# Side-chain changes in a minibinder against a DUF3598 protein

The surface covered by this 63-residue minibinder consisted of an exposed β-strand edge, the adjoining sheet face and nearby loops on a DUF3598 domain-containing protein from Hyphomonadaceae. All structures and binding outcomes described here were computed rather than measured.

Target sequence: MSRFPAHKAHEGVWEGNYRHLAVDGQEEGRFRSRVTCEFPETDGVVYRQTTELWTPEDVYSKASFEGLDRGDHLYYDAPNFHGRSWETQGAHLMLNLIRKDEPGAYFVELIIMGEGGKHRARTWHWFKDGQIYRRTLCEETRVA

Starting binder sequence: MTRKERKLAPLREFVEEGGVRHFSITMPLSTGTDASFEMVHDKDLTPEEIKRFLRLFGINVDD

Structure prediction before any mutation:
Amino acid sequence: MSRFPAHKAHEGVWEGNYRHLAVDGQEEGRFRSRVTCEFPETDGVVYRQTTELWTPEDVYSKASFEGLDRGDHLYYDAPNFHGRSWETQGAHLMLNLIRKDEPGAYFVELIIMGEGGKHRARTWHWFKDGQIYRRTLCEETRVA
Amino acid sequence: MTRKERKLAPLREFVEEGGVRHFSITMPLSTGTDASFEMVHDKDLTPEEIKRFLRLFGINVDD
Repeated sequence: MSRFPAHKAHEGVWEGNYRHLAVDGQEEGRFRSRVTCEFPETDGVVYRQTTELWTPEDVYSKASFEGLDRGDHLYYDAPNFHGRSWETQGAHLMLNLIRKDEPGAYFVELIIMGEGGKHRARTWHWFKDGQIYRRTLCEETRVA
Repeated sequence: MTRKERKLAPLREFVEEGGVRHFSITMPLSTGTDASFEMVHDKDLTPEEIKRFLRLFGINVDD
């Protein structure tokens, strides 16, 4: 019996694009992405994410982190952020991650699964001291 | 050294040296699990270029 059924629906591998936008809408950066979402059932780890990004200049990055069960949300603690994700009405996912590397900085993300589970849209809003400074738009397609 | 500085020191050293083509760290969490980050490129980058890509990836290493 899953405690996070909307999260579990994202299990698999997603490929797509991230687009960073300034407040005025100008594009500040773009990546190709592959996101692997796993739901291990070992050692108290509920969720594991691996995110791979490629810039147009072929700079590659890979990051992984784990989500722990906190009842009504998953908790994340990583070197450069901590925070939580939870499920909303309509089986959407919300995240609020607080940056450790920049005081007063955090972002809020909404993830919406498309019909048939083949596509998802992710929208991030980045804040510093309550003021938005960046928006990130992601469109991803399930490849496994 | 602050808590941020201790956690970011290996990454800061990587940035300040420049010319680095591969960087990888694994950082233990208080829960006993790990988080990891890896960055790879096929050419020497200046410290400023590395910082730019890190900021695009959501990591700030400035003092």

The binder's second strand extended the target's sheet, with Ser36, Glu38 and Val40 making backbone hydrogen bonds to target Ser64, Lys62 and Tyr60. Its second helix laid Phe53, Leu56 and Phe57 over a patch that included target Phe31, Leu53 and Val59. Each trial altered the best design so far, called the template, and was compared with it.

## Trial 1: T31S

Taken alone, the T31S variant was predicted to bind more tightly than the starting template. In a binder loop, Thr31 had rested against target Leu68, whereas serine lay against target Asp77. Losing the methyl group may have let the small polar side chain settle beside the acid. The change was kept.

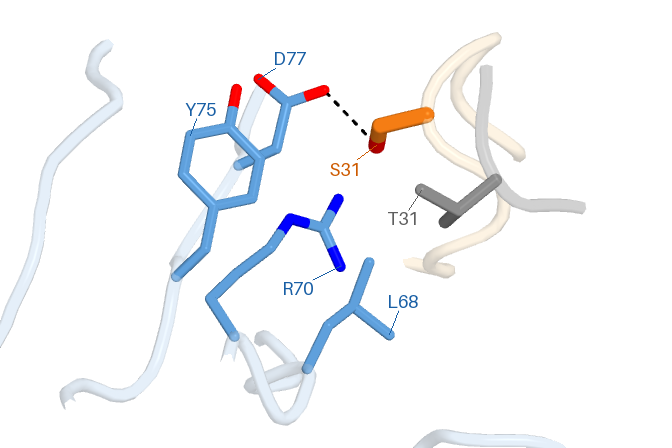
T31S near target Leu68, Arg70, Tyr75 and Asp77, with the old side chain gray, the new one orange and target residues blue. These views use one predicted model apiece and draw its polar contacts as dashes; the description keeps to bonds found in a majority of the models.

## Trial 2: N60F

Applied to the template, N60F disfavored predicted binding. Binder Asn60, in the C-terminal loop, had hydrogen-bonded to target Glu102 and, through its backbone, to Asp101. Phenylalanine lacks an amide and probably suited this acidic loop less well, although the variant could not be placed reliably. Asn60 stayed.

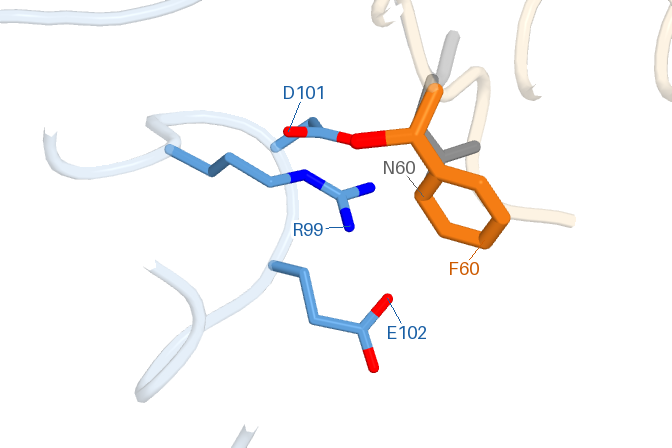
N60F beside target Arg99, Asp101 and Glu102.

## Trial 3: M39L and N60K

For M39L with N60K, computed binding was lower. The pair replaced both the binder's strand methionine, which touched target Val59, and its asparagine beside target Asp101 and Glu102. Lysine might seem a natural partner for those acids, but no dependable arrangement emerged, and neither change could be blamed separately. Both were dropped.

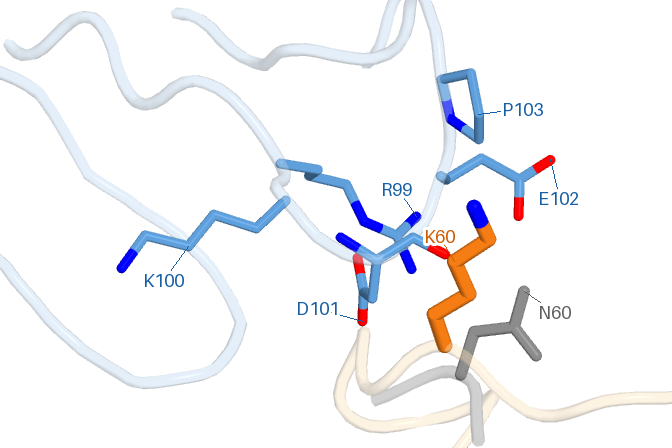
N60K, with the variant laid onto the earlier design's pose, near target Arg99, Lys100, Asp101 and Glu102.

## Trial 4: D34K

The change modeled in this case was D34K, and it appeared to enhance binding. On the binder's second strand, residue 34 made a backbone hydrogen bond to target Glu66 both before and after. Replacing a negative charge with a positive one near that glutamate plausibly helped, though no salt bridge was seen. Lys34 entered the template.

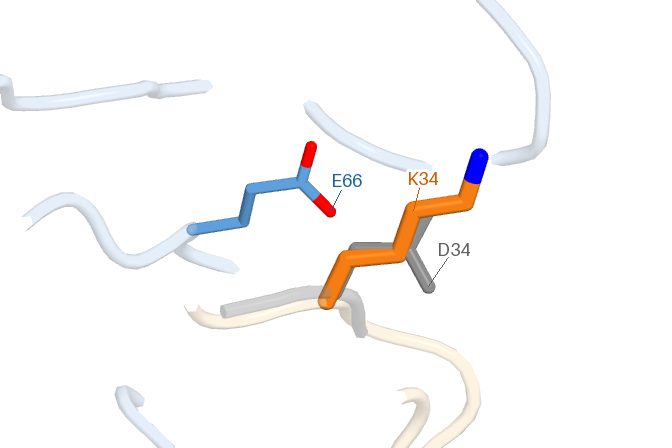
D34K beside target Glu66.

## Trial 5: K4S and M39I

The variant carrying K4S and M39I was compared with the template, and its predicted binding was judged worse. In the binder's first helix, Lys4 had reached target Asp101, while serine found no lasting partner. Binder Ile39 still touched target Val59, but binder Phe57 no longer did, suggesting that the branched side chain disturbed nearby packing. New contacts from binder Arg55 to target Arg134 and binder Leu56 to target His20 evidently did not compensate. Neither change was kept.

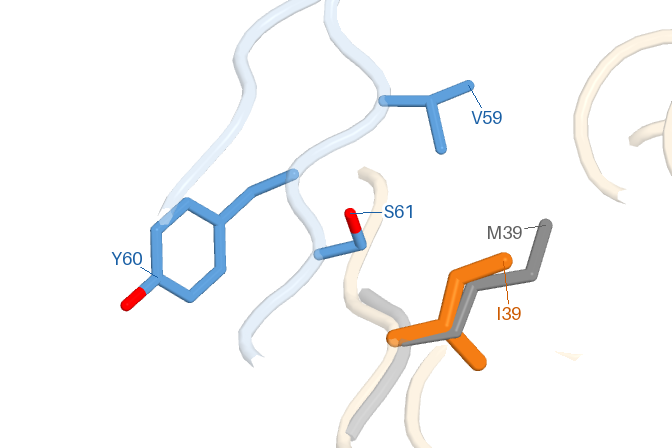
M39I beside target Val59, Tyr60 and Ser61.

## Trial 6: G58A

Taken on its own, G58A appeared to disfavor modeled binding strongly. The backbone of binder Gly58, just past the second helix, had hydrogen-bonded to target Asn80 and Arg99. Alanine kept the first bond and touched target Trp126, but lost the bond to Arg99. Glycine allows turns and close approaches that even a methyl group hinders, and this loop probably relied on that freedom. Gly58 stayed.

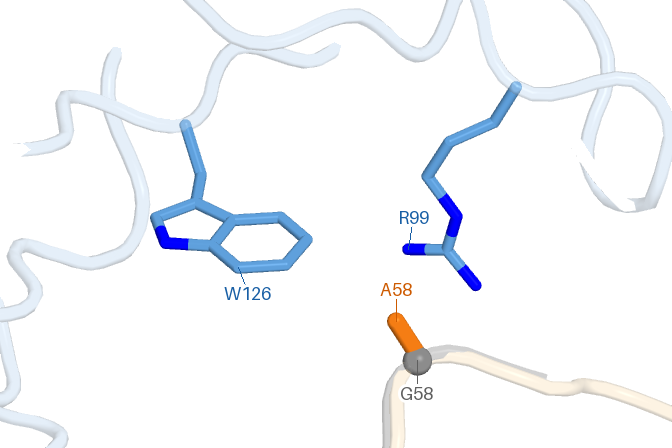
G58A beside target Arg99 and Trp126.

## Trial 7: K7R and N60F

Taken together, K7R and N60F were predicted to loosen binding. Binder Lys7 had grazed target Pro79, whereas arginine made no consistent contact. Binder Phe60 lay against target Arg99, Asp101 and Trp126 but gave up the asparagine's hydrogen bonds, and binder Lys4 also left Asp101. Together with trial 2, this suggested that an aromatic ring was a poor substitute for those bonds. The template was unchanged.

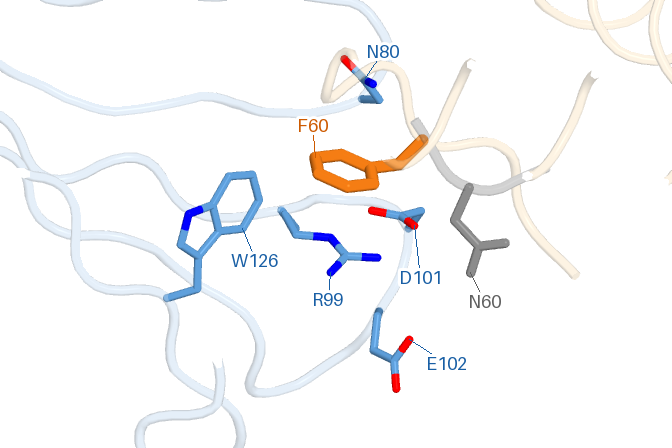
N60F among target Asn80, Arg99, Asp101, Glu102 and Trp126.

## Trial 8: M27F and I59N

Applied to the template, M27F with I59N disfavored computed binding. On the binder's first strand, phenylalanine met target Pro79 as methionine had, while loop residue 59 still only brushed target Asn80 and Asp101. Binder Thr33 even gained a hydrogen bond to the backbone of target Asp77. The contacts did not explain the decline, and the pair was set aside.

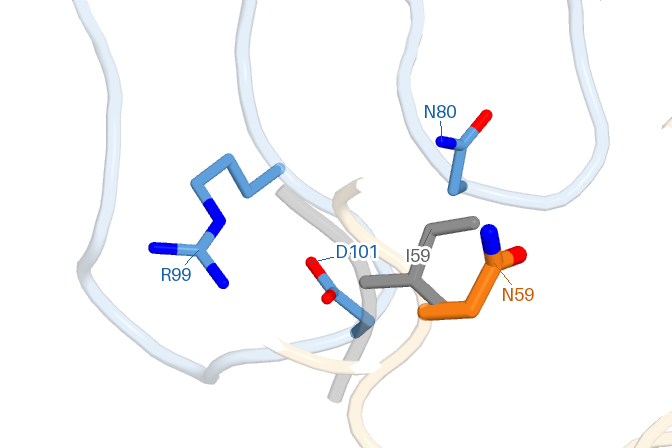
I59N near target Asn80, Arg99 and Asp101.

## Trial 9: A35L and L56V

For A35L with L56V, predicted binding was far lower. Binder Ala35 had fitted against target Ala78 and Pro79, and binder Leu56 against target Phe31, with a backbone hydrogen bond to His20. Leucine may have crowded the first site, or the shorter valine may have served the helix and its packing poorly. The variant's position was too uncertain to tell, and both changes were dropped.

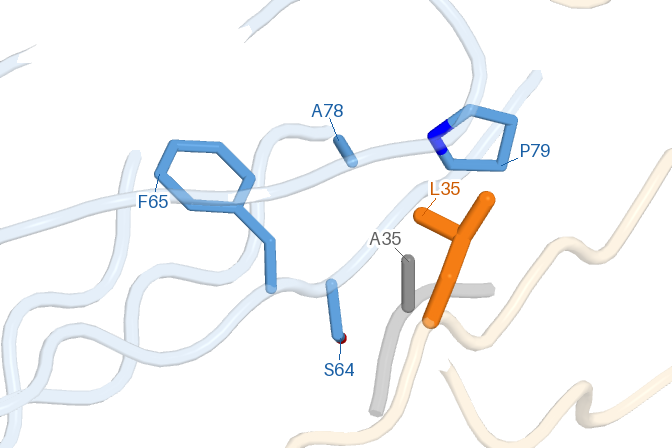
A35L near target Ser64, Phe65, Ala78 and Pro79.

## Trial 10: K34P and A35S

Modeled together, K34P and A35S appeared to impair binding severely. Proline, which has no backbone NH and fits β-strands poorly, lost the hydrogen bond from binder residue 34 to target Glu66. Binder Ser35 still met target Pro79 and bonded to the backbone of Ser64, but binder Leu29 and Ser31 parted from target Pro79 and Asp77, respectively. Distortion by proline was a likely cause, though it was not tested alone. The template stood.

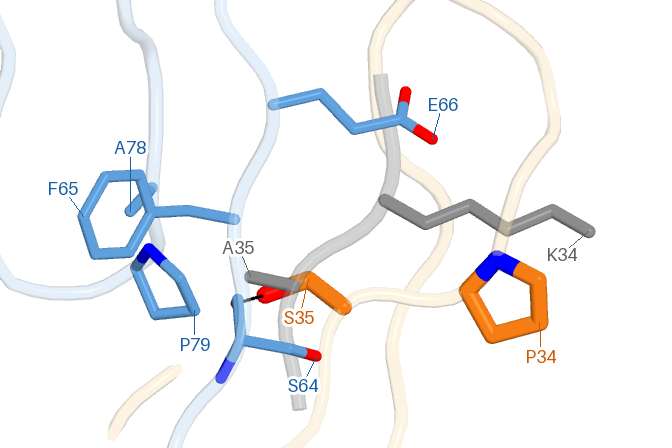
K34P and A35S near target Ser64, Glu66, Ala78 and Pro79.

## Trial 11: F37I and F53I

The variant with F37I and F53I was set against the template, and its computed binding was judged far worse. Binder Phe37 had covered target Ser61, and binder Phe53 had spanned target Thr55, Glu57 and Val59. Isoleucine probably could not replace a broad, flat ring at one or both sites, but there was no trustworthy model of the complex to confirm this. Both phenylalanines stayed.

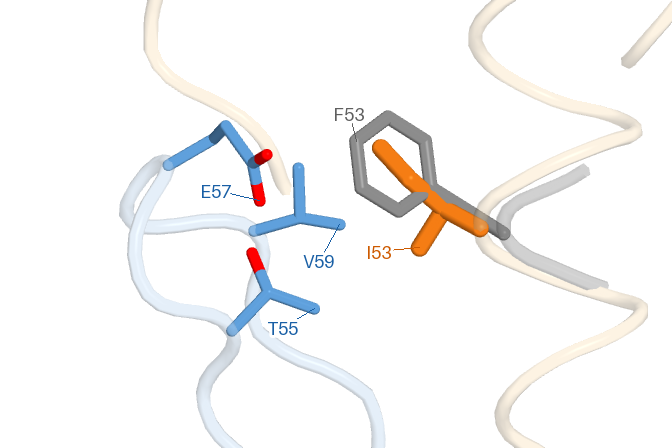
F53I beside target Thr55, Glu57 and Val59.

## Trial 12: R3D and K7F

Taken as a pair, R3D and K7F appeared to favor predicted binding strongly. Where binder Lys7 had only skimmed target Pro79, phenylalanine sat against both Pro79 and Asn80. Aromatic rings pair well with proline, which may explain the gain, although neither change was isolated. Binder Arg3 had lacked a regular partner, and Asp3 came near the like charge of target Asp77. That apparent drawback was tolerated, as were lost contacts from binder Lys4, Ala35 and Gly58 to target Asp101, Ala78 and Asn80, respectively. Both changes entered the template.

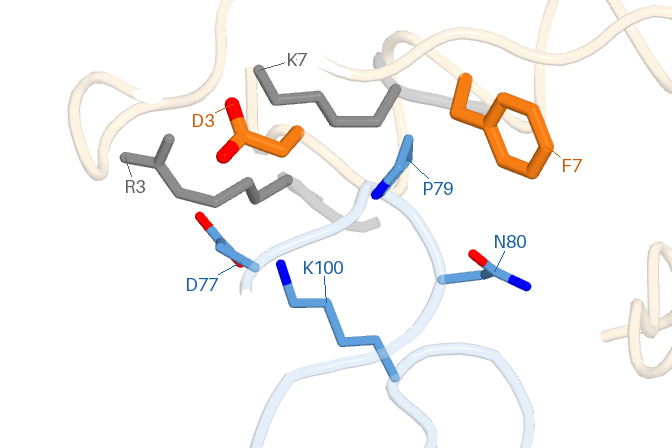
R3D and K7F near target Asp77, Pro79, Asn80 and Lys100.

## Trial 13: F37L and M39A

The variant combining F37L and M39A was expected to bind far less tightly than the template. The shorter binder side chains lost their packing against target Ser61 and Val59 and merely grazed that strand. Among other shifts, binder Phe57 left target Val59 and binder Phe7 left target Asn80. Removing so much nonpolar bulk probably left the interface underfilled, and neither change was kept.

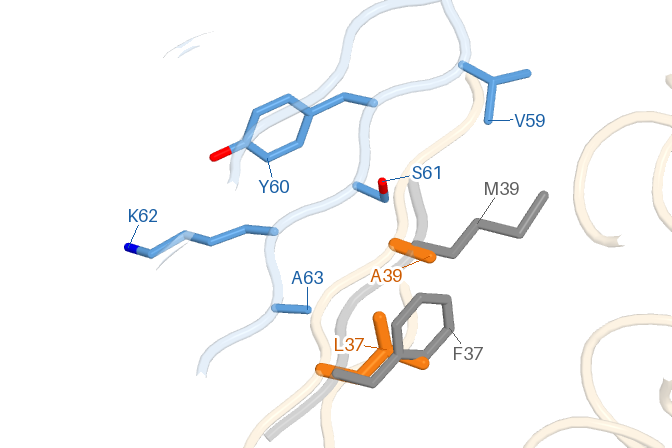
F37L and M39A along target Val59, Tyr60, Ser61, Lys62 and Ala63.

## Trial 14: H41L and D42P

Applied to the template, H41L with D42P favored modeled binding. In the loop after the binder's second strand, Asp42 had sat near the like charge of target Asp58. Proline instead nestled against Asp58 and Val59, while binder Leu41 touched Val59 more lightly than histidine had. Exchanging repulsion for packing was a plausible reason, though the changes were only tested together. Both were carried forward.

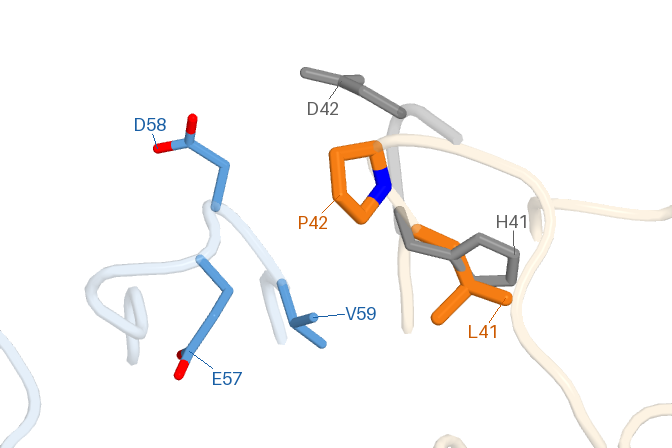
H41L and D42P beside target Glu57, Asp58 and Val59.

## Trial 15: S36T

For S36T, predicted binding held about steady. Threonine at binder position 36 preserved the backbone pairing and side-chain hydrogen bond with target Ser64, and added another backbone bond to it. The shared hydroxyl group presumably made the two residues nearly interchangeable. The template retained Ser36.

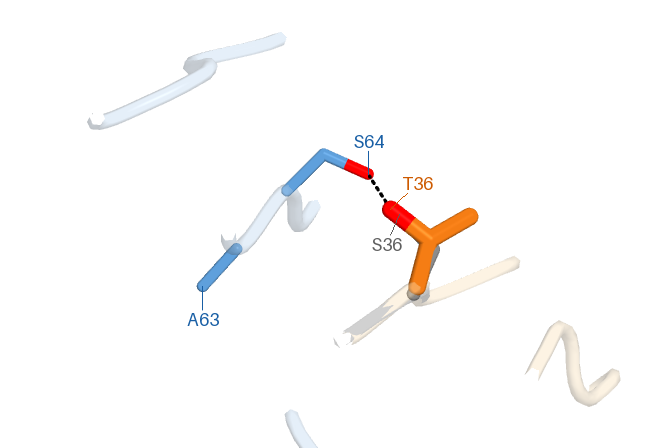
S36T beside target Ala63 and Ser64.

## Trial 16: K34H

When K34H was modeled, it appeared to leave binding essentially unaffected. The binder's backbone bond to target Glu66 persisted, and binder Ser36 gained one to target Ser64. Since histidine is mostly neutral, the benefit in trial 4 may have come more from removing aspartate than from adding positive charge. Lys34 stayed.

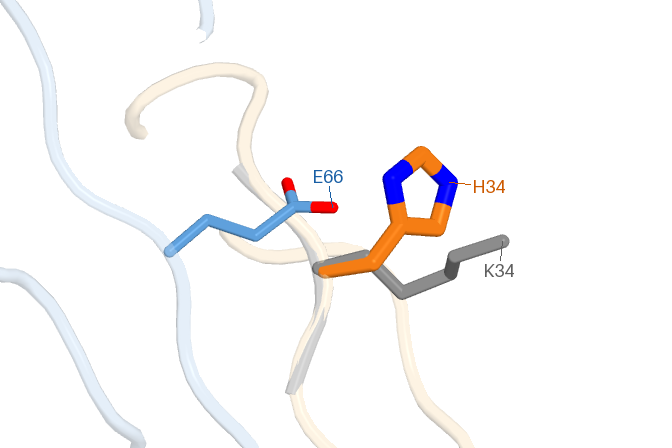
K34H beside target Glu66.

## The design with R3D, K7F, T31S, D34K, H41L and D42P

The best design overall was the template established in trial 14. It was predicted to bind far better than the start, and its interface was modeled with confidence.

Final binder sequence: MTDKERFLAPLREFVEEGGVRHFSITMPLSSGTKASFEMVLPKDLTPEEIKRFLRLFGINVDD

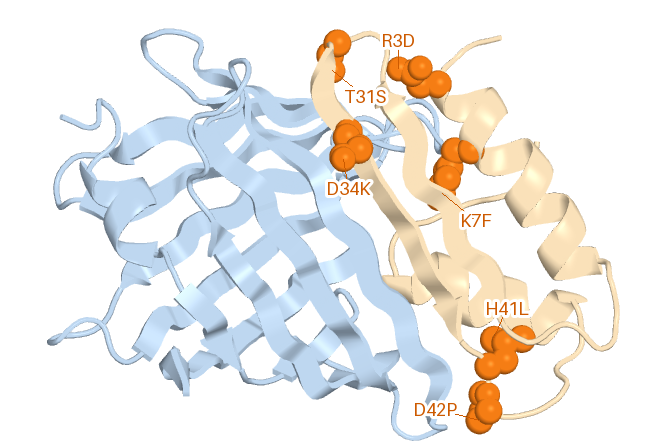
The whole final complex, with the target pale blue, the binder pale orange and side chains that differ from the start as orange spheres.

## What the predictions favored

The predictions favored a binder that paired with the target's strand edge through the backbones of residues 36, 38 and 40, with serine or threonine at 36 and lysine or histidine at 34. Large nonpolar binder residues (Phe37, Met39, Phe53, Leu56 and Phe57) covered the sheet face, while Phe7, Met27, Leu29 and the small Ala35 surrounded target Pro79. In the binder's loops, the preferred residues were Ser31 beside target Asp77, Pro42 against target Asp58, Gly58 beside target Arg99, and the hydrogen-bonding Asn60 at target Asp101 and Glu102.

Single changes argued against alanine at binder position 58, phenylalanine at 60 and aspartate at 34. Paired changes, with less certainty about each member, argued against proline at 34, a larger residue at 35, an acid at 42, and shrinking or reshaping the nonpolar side chains over the target's sheet.